# Reshaping a nanobody's interface with zebrafish WDR83

The nanobody studied here covers a patch of WD repeat domain-containing protein 83 (wdr83) from Danio rerio. This surface is made mostly of loops and mixes hydrophobic side chains with charged ones. All structures and outcomes below are computed from a structural model, so they are plausible but untested.

Target sequence: MAFPQPRPQAPQLPQHLWRTVDCQQGAVRAVRFNADGNYLLTCGSDKSLKLWSVSRGTLLKTYSGHGYEVLDADGSYDNSQLCSCSSDKTVILWDVASGQVTRKLRGHAGKVNCVQFNEEATVMLSGSIDGTVRCWDTRSRRMEPIQILDESQDGISSLKVSEHELLTGSVDGRVRRYDLRMGQLQVDYIGSPITCVCFSRDGQCTLSSSLDSTVRLLDKSTGEMLGEYSGHVNKGYKLDCCLTDKDTHVLSCSEDGHVYYWDLVEGSLTLKLPVGKAVVQSLSFHPTEPRLLTSMEGRVQVWGAEPEDAAENES

Starting nanobody: QVQLVETGGGLVQPGGSLRLSCTASGFTFSTYWMNWVRQAPGKGLEWLSGISYSGGSTSYADSVKGRFTISRDNAKNTLYLQMNSLQPDDTAVYFCARSDWYGDSHLGYFDYWGQGTQVTVSS

Structure prediction before any mutation:
Amino acid sequence: MAFPQPRPQAPQLPQHLWRTVDCQQGAVRAVRFNADGNYLLTCGSDKSLKLWSVSRGTLLKTYSGHGYEVLDADGSYDNSQLCSCSSDKTVILWDVASGQVTRKLRGHAGKVNCVQFNEEATVMLSGSIDGTVRCWDTRSRRMEPIQILDESQDGISSLKVSEHELLTGSVDGRVRRYDLRMGQLQVDYIGSPITCVCFSRDGQCTLSSSLDSTVRLLDKSTGEMLGEYSGHVNKGYKLDCCLTDKDTHVLSCSEDGHVYYWDLVEGSLTLKLPVGKAVVQSLSFHPTEPRLLTSMEGRVQVWGAEPEDAAENES
Amino acid sequence: QVQLVETGGGLVQPGGSLRLSCTASGFTFSTYWMNWVRQAPGKGLEWLSGISYSGGSTSYADSVKGRFTISRDNAKNTLYLQMNSLQPDDTAVYFCARSDWYGDSHLGYFDYWGQGTQVTVSS
Repeated sequence: MAFPQPRPQAPQLPQHLWRTVDCQQGAVRAVRFNADGNYLLTCGSDKSLKLWSVSRGTLLKTYSGHGYEVLDADGSYDNSQLCSCSSDKTVILWDVASGQVTRKLRGHAGKVNCVQFNEEATVMLSGSIDGTVRCWDTRSRRMEPIQILDESQDGISSLKVSEHELLTGSVDGRVRRYDLRMGQLQVDYIGSPITCVCFSRDGQCTLSSSLDSTVRLLDKSTGEMLGEYSGHVNKGYKLDCCLTDKDTHVLSCSEDGHVYYWDLVEGSLTLKLPVGKAVVQSLSFHPTEPRLLTSMEGRVQVWGAEPEDAAENES
Repeated sequence: QVQLVETGGGLVQPGGSLRLSCTASGFTFSTYWMNWVRQAPGKGLEWLSGISYSGGSTSYADSVKGRFTISRDNAKNTLYLQMNSLQPDDTAVYFCARSDWYGDSHLGYFDYWGQGTQVTVSS
């Protein structure tokens, strides 16, 4: 008697609401997983940054120090530090445990839209509507950037760091990829203001969203367009896009209150997830599991691939 | 206080040209998208064109594409609209308006408006 072979498990998409968090931060401009996916960061229009437990949905700490809305944030790989950026034109480095501001970095001439640590958390990178990306040494007491990248012809909307590479999206309609070790730059012309960029999980592709309500997948090495995804609404907001944990689907926020899922290869709409009746401003996909964060107005929601009762056995 | 003041309106014959200006004060001009919107007699507001922070991106309504050109001079805190090949149905009050982020179909969220300038195209 032969044992049945396990069937390949179909990719599961986060579509089951696990948790709703009323952040009490005004509008939540960005929501981010930390590096291990166990914590989440919420960036408030009330000038606060908050850290939450994903599994419990409980507030762990509030970080106050920005003078205007917090627009983006990131956690270091070891969970010891946070960085954030704001409409107050500053970047702040925080000590997670104490809640103290380690550095408040000035120099950008406009709102700072995006911020991220490099993998080792030795550098923070920030992108501003002033058209510059600034690199800050996290280990130095210096308050000046160690590098300024000014190739962009208009504001920076999004940046992502992977290994030695920096990917940026600009209002000038271009996606730029910098090789920080070799000093090389690749430019891909999209033709509409970029709102979000990211790398594929396998590192072979780049994804961009733009104000023409289109998400595009490009081959990283050649710049060839491999996929184009539309049907959502992105006309007036800096909305997030991403890829799933296994690179099976493309996601985008939308101004119509949904998160859109497309099959990466076929480009067909797989799921139109109803989040609410307002603009879905931000999303973040878990590093390794089919779990999604969304923000809409002052509300953050956690979505899983199974009903929460089934998922409790895994945490 | 935030102020936007339009100038350059007036009477023009069909096929003619006008250049509108909008002078901004009370805010950091270069950190906002700027827009032109018009209102014809007895009609609603019509978004015409938008321009990004430093002018790296522009967009136009289909009704004016190819005839109108938006530009800005951040050193002078001034927004411009060059209008060519004007026709009688371009008769309207023209407003400049400030926004944080704006696409070509999203009319609702201008936080500050100018007083408007009248453009009349008559034969």

Residues are numbered sequentially along each chain, without an antibody numbering scheme. All three binding loops touch the target at the start. In CDR1, T31 rests on target I129, and W33 on target V171 and P193. In CDR2, S52, S54 and G56 hydrogen-bond to target D154. In CDR3, D100 forms a salt bridge with target K111, while W101 lies against target V171, L211, Y237 and K238.

Every swap is in the nanobody, and each candidate is compared with the parent sequence, the best design so far.

## G55H/G56N/G103E

What happens when two CDR2 glycines and one in CDR3 gain side chains?

Result: The candidate ranks far lower and is dropped. In the parent sequence, G55 grazes target D154, the G56 backbone hydrogen-bonds to it, and G103 has no stable contact. The altered nanobody cannot be placed reliably. Glycine permits unusual backbone angles, which the CDR2 turn may need, but no swap is isolated.

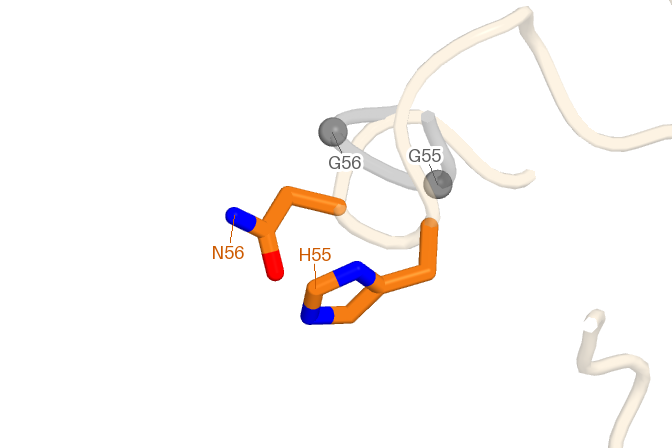
G56N and G55H appear with the old binder overlaid on the new pose, old side chains gray and new ones orange, and no target residue (otherwise blue) near enough to draw. These views use one predicted model apiece and draw its polar contacts as dashes; the description keeps to bonds found in a majority of the models.

## S52N/G55N/W101H

How do two CDR2 asparagines fare alongside a histidine in CDR3?

Result: They rank far lower, and the parent sequence stays. The swaps alter the serine bonded to target D154, a nearby glycine and the broadly packed tryptophan. Either loop could be disturbed, but there is no trustworthy pose to show how.

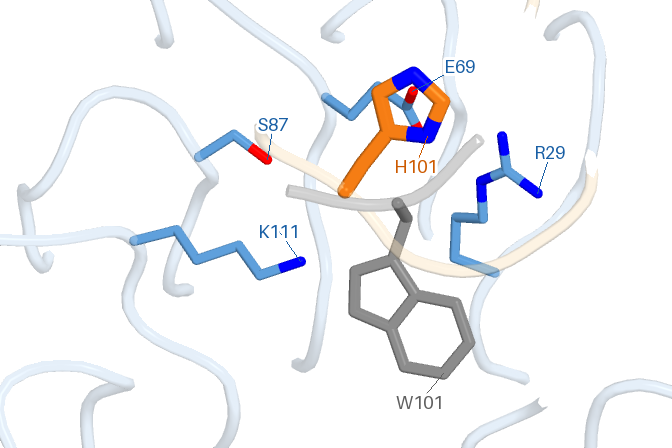
W101H is shown with target R29, E69, S87 and K111, the old binder overlaid on the new pose.

## S99D/D100E/W101I

What follows from changing three consecutive CDR3 residues?

Result: This candidate also ranks far lower and is discarded. S99 has no lasting target contact, whereas D100 pairs with target K111 and W101 packs widely. Added charge or reshaped packing could be responsible, but the new pose is too uncertain to say.

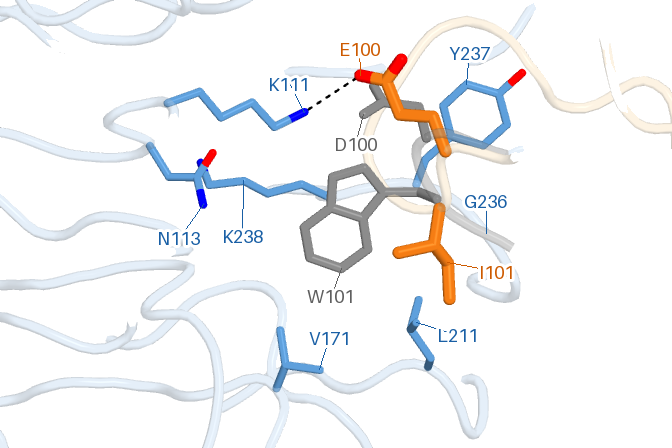
W101I and D100E are shown with target K111, V171, L211, Y237 and K238.

## T31E/D100E/W101F

How do glutamates in CDR1 and CDR3 combine with a smaller aromatic ring?

Result: The candidate ranks higher and becomes the parent sequence. E31 still rests on target I129, and E100 retains the salt bridge to target K111. F101 keeps target Y237 and K238 but gives up V171 and L211. Extra negative charge may suit this lysine-bearing surface, although no single swap can take the credit.

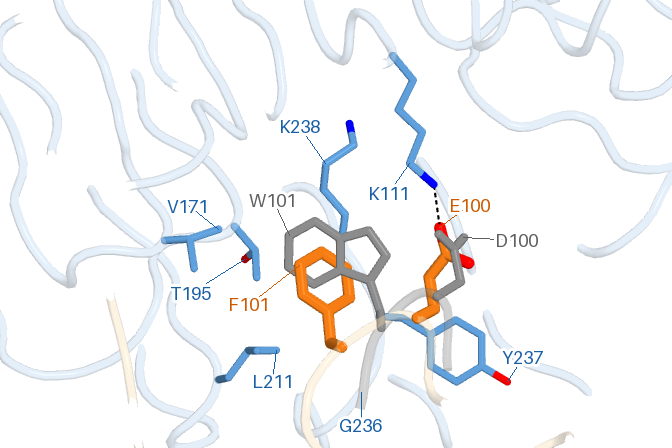
W101F and D100E are shown among target K111, V171, L211, Y237 and K238.

## S105Q

Does a longer polar side chain at this CDR3 position matter?

Result: The two rank about level, so the swap is not kept. Serine and glutamine both only brush target K235. Elsewhere, E31 gains contact with target K111 and Y102 with target K235, while F101 loses target Y237 and E100 approaches the like-charged target E69. These changes may offset one another.

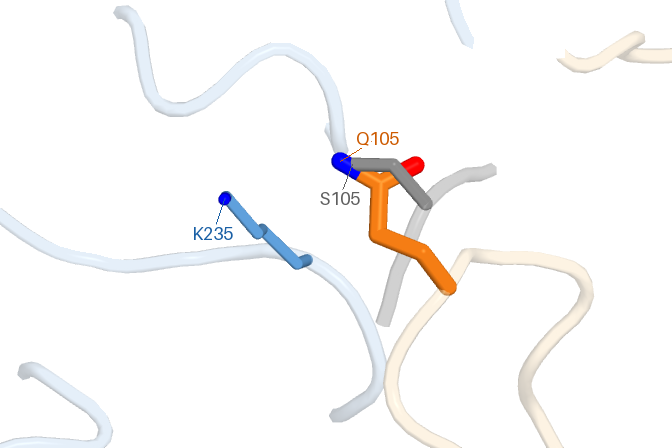
S105Q is shown beside target K235.

## E31T/Y53T/F101I

What if each binding loop receives a beta-branched residue?

Result: The combination ranks far lower and is set aside. In the parent sequence, E31 and Y53 both lean on target I129, and F101 meets target Y237 and K238. Smaller side chains may weaken both patches, but no dependable pose emerges to check this.

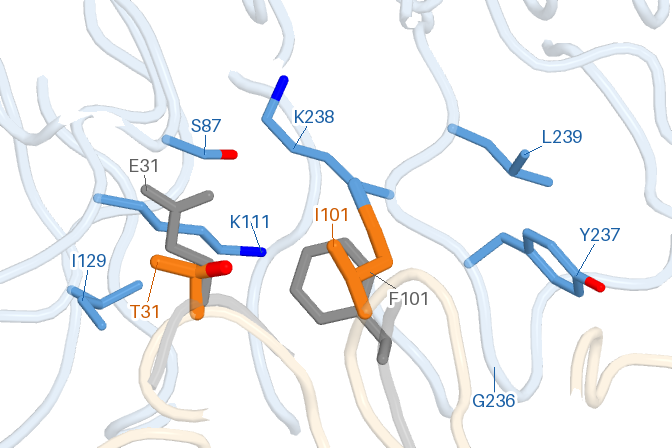
F101I and E31T are shown with target K111, I129, Y237 and K238, the old binder overlaid on the new pose.

## F101Y

What does adding a hydroxyl to this CDR3 ring do?

Result: Tyrosine ranks higher and is carried forward. The ring stays against target Y237, loses target K238 and gains a hydrogen bond to target R29. Phenylalanine has no hydroxyl to offer an arginine, so this bond plausibly explains the gain.

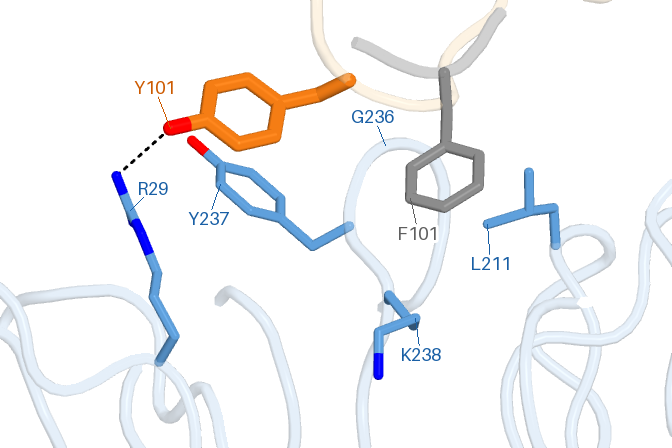
F101Y is shown with target R29, L211, G236, Y237 and K238.

## Y101W

How does the original tryptophan compare in this setting?

Result: It ranks lower, and Y101 stays. W101 spreads across target V171, L211, G236, Y237 and K238 but lacks the bond to target R29. Even a new salt bridge from binder D104 to target K235 does not compensate. Broader contact need not mean stronger predicted binding.

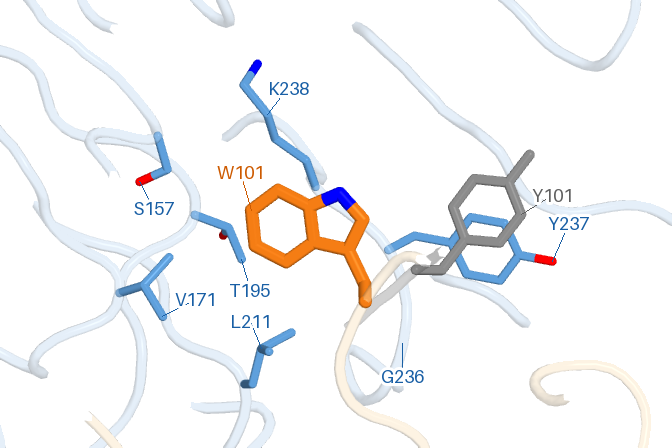
Y101W is shown against target V171, L211, G236, Y237 and K238.

## S52R/G55H

What is the effect of two larger side chains in CDR2?

Result: The pair ranks far lower and is rejected. In the parent sequence, S52 and the G55 backbone both hydrogen-bond to target D154. Arginine could in principle pair with aspartate, yet the model finds no reliable placement. The added bulk may crowd this turn.

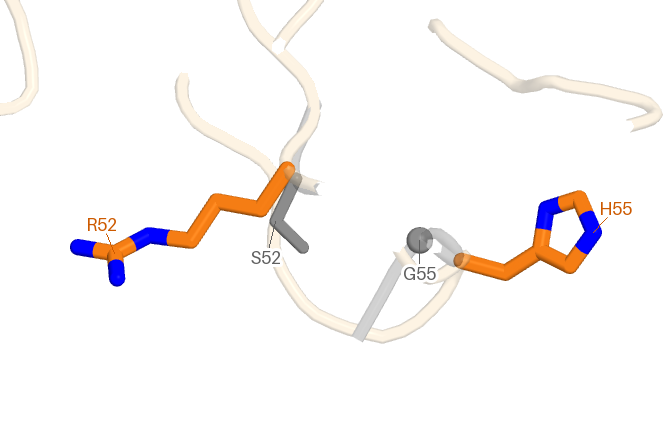
S52R and G55H are shown with the old binder overlaid on the new pose and no target residue close enough to draw.

## E31T/Y101I/H106Y

How does restoring the CDR1 threonine work with two CDR3 swaps?

Result: The candidate ranks far lower, leaving the parent sequence unchanged. E31 by now forms a salt bridge with target K89, whereas T31 keeps only target I129. I101 touches target L211, G236, Y237 and K238 but loses the bond to R29. Y106 gives up histidine's faint contact with target K235. The lost polar interactions are likely contributors, though this candidate cannot separate them.

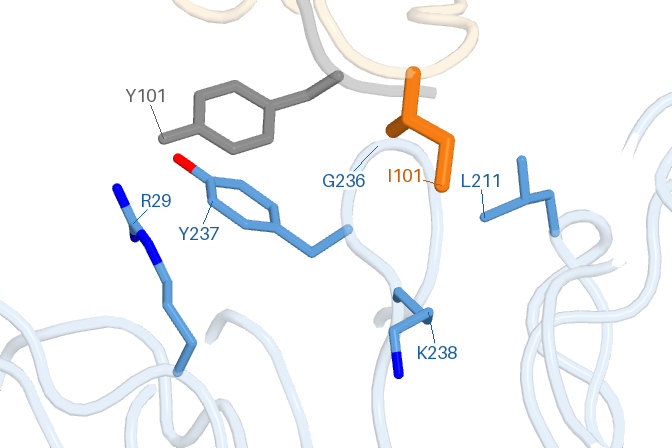
Y101I is shown with target R29, L211, G236, Y237 and K238.

## Y101I/Y102W

What happens when one CDR3 tyrosine shrinks and its neighbor grows?

Result: Ranking slightly higher, this candidate becomes the parent sequence. I101 lies against target G236 and Y237, without the bond to R29. W102 keeps tyrosine's contacts with target V171, T195, L211, G236 and K238, including the backbone hydrogen bond to G236, and also reaches target S157. In CDR2, S57 now bonds to the target V171 backbone, while S54 loses side-chain bonds to target Q153 and D154. The larger ring may offset these losses, but it is not tested alone.

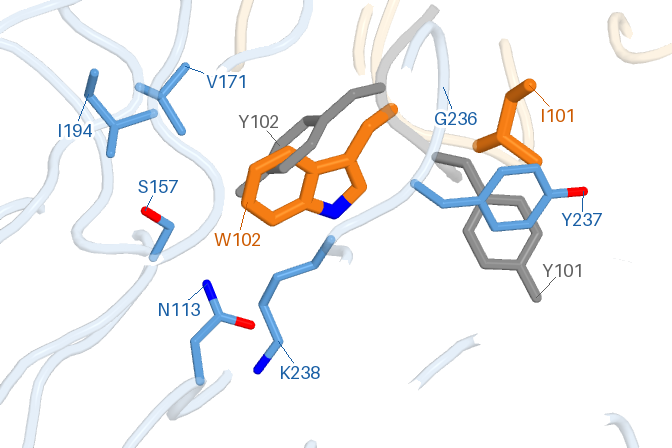
Y102W and Y101I are shown with target S157, V171, G236, Y237 and K238.

## E31T

What does the CDR1 threonine do on its own?

Result: It ranks far lower, so E31 remains. Both residues touch target I129, but only glutamate forms the salt bridge with target K89. W33 also loses target P193 and L211, and G55 loses its bond to target D154. Despite some new contacts elsewhere, this isolated swap suggests that the charge pair helps seat the whole nanobody.

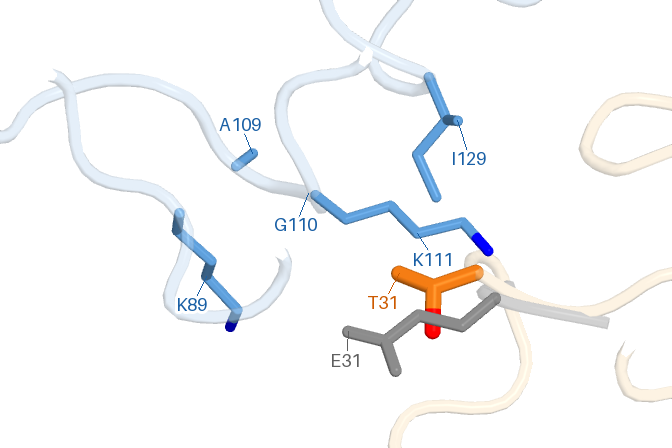
E31T is shown near target K89, K111 and I129.

## S54G/G56T/W102E

How does a remodelled CDR2 turn fare with an acid in CDR3?

Result: This candidate ranks lower and is not kept. G54 and T56 preserve their backbone bonds to target D154, and T56 adds a side-chain bond to it, although G55 loses its own. E102 keeps the backbone bond to target G236 and bonds to target N113, but tryptophan's extensive packing disappears. That loss may outweigh the polar gains, though the CDR2 swaps could contribute.

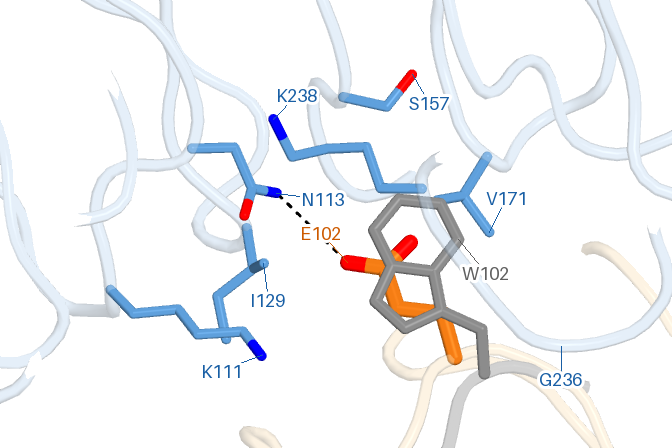
W102E is shown with target N113, S157, V171, G236 and K238.

## S59Y

What if a CDR2 serine with no regular target contact becomes tyrosine?

Result: The swap ranks lower, and the parent sequence stands. Y59 bonds to the target V171 backbone and touches target P193, but the nanobody shifts. S54 and G55 lose backbone bonds to target D154, and W33 leaves target L211. The new contacts seem to come at the expense of established ones.

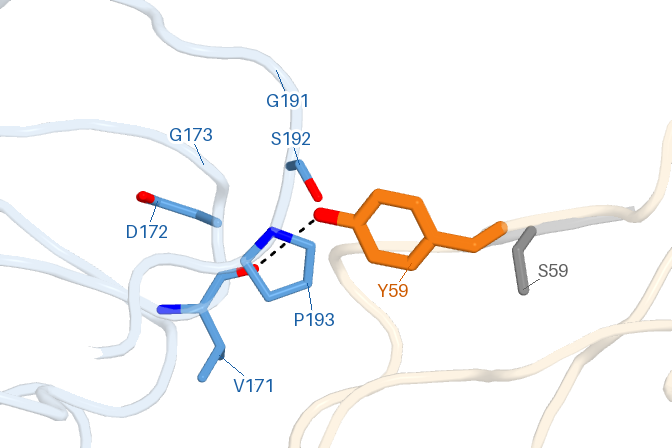
S59Y is shown with target V171, D172 and P193.

## T31E/D100E/W101I/Y102W

The best design overall carries these four swaps and ranks far higher than the start. Its interface is predicted with moderate confidence.

Final sequence: QVQLVETGGGLVQPGGSLRLSCTASGFTFSEYWMNWVRQAPGKGLEWLSGISYSGGSTSYADSVKGRFTISRDNAKNTLYLQMNSLQPDDTAVYFCARSEIWGDSHLGYFDYWGQGTQVTVSS

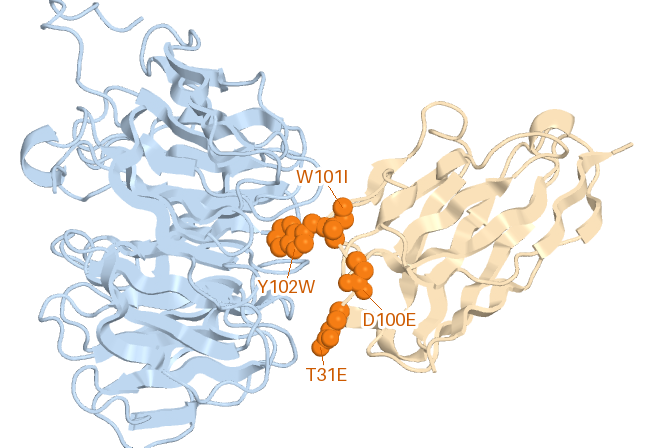
The final complex shows the target in pale blue and the binder in pale orange, with side chains that differ from the start as orange spheres.

The predictions favor glutamate at binder position 31, facing target K89, with aromatic W33 and Y53 covering the hydrophobic surface around target V171. In CDR2, they favor small residues at 52 and 54–56, whose side-chain or backbone hydrogen bonds converge on target D154.

In CDR3, they favor a large aromatic at 102, packed against target V171, T195 and L211 and backbone-bonded to target G236. At 101, tyrosine outranks phenylalanine and tryptophan, while isoleucine serves alongside W102. E100 is retained, but its own benefit is unproven.

The predictions argue against removing the acid at 31. Less conclusively, they disfavor crowding the CDR2 turn or trading the ring at 102 for a charge. They also discourage tyrosine at 59, where new contacts coincide with lost bonds to target D154.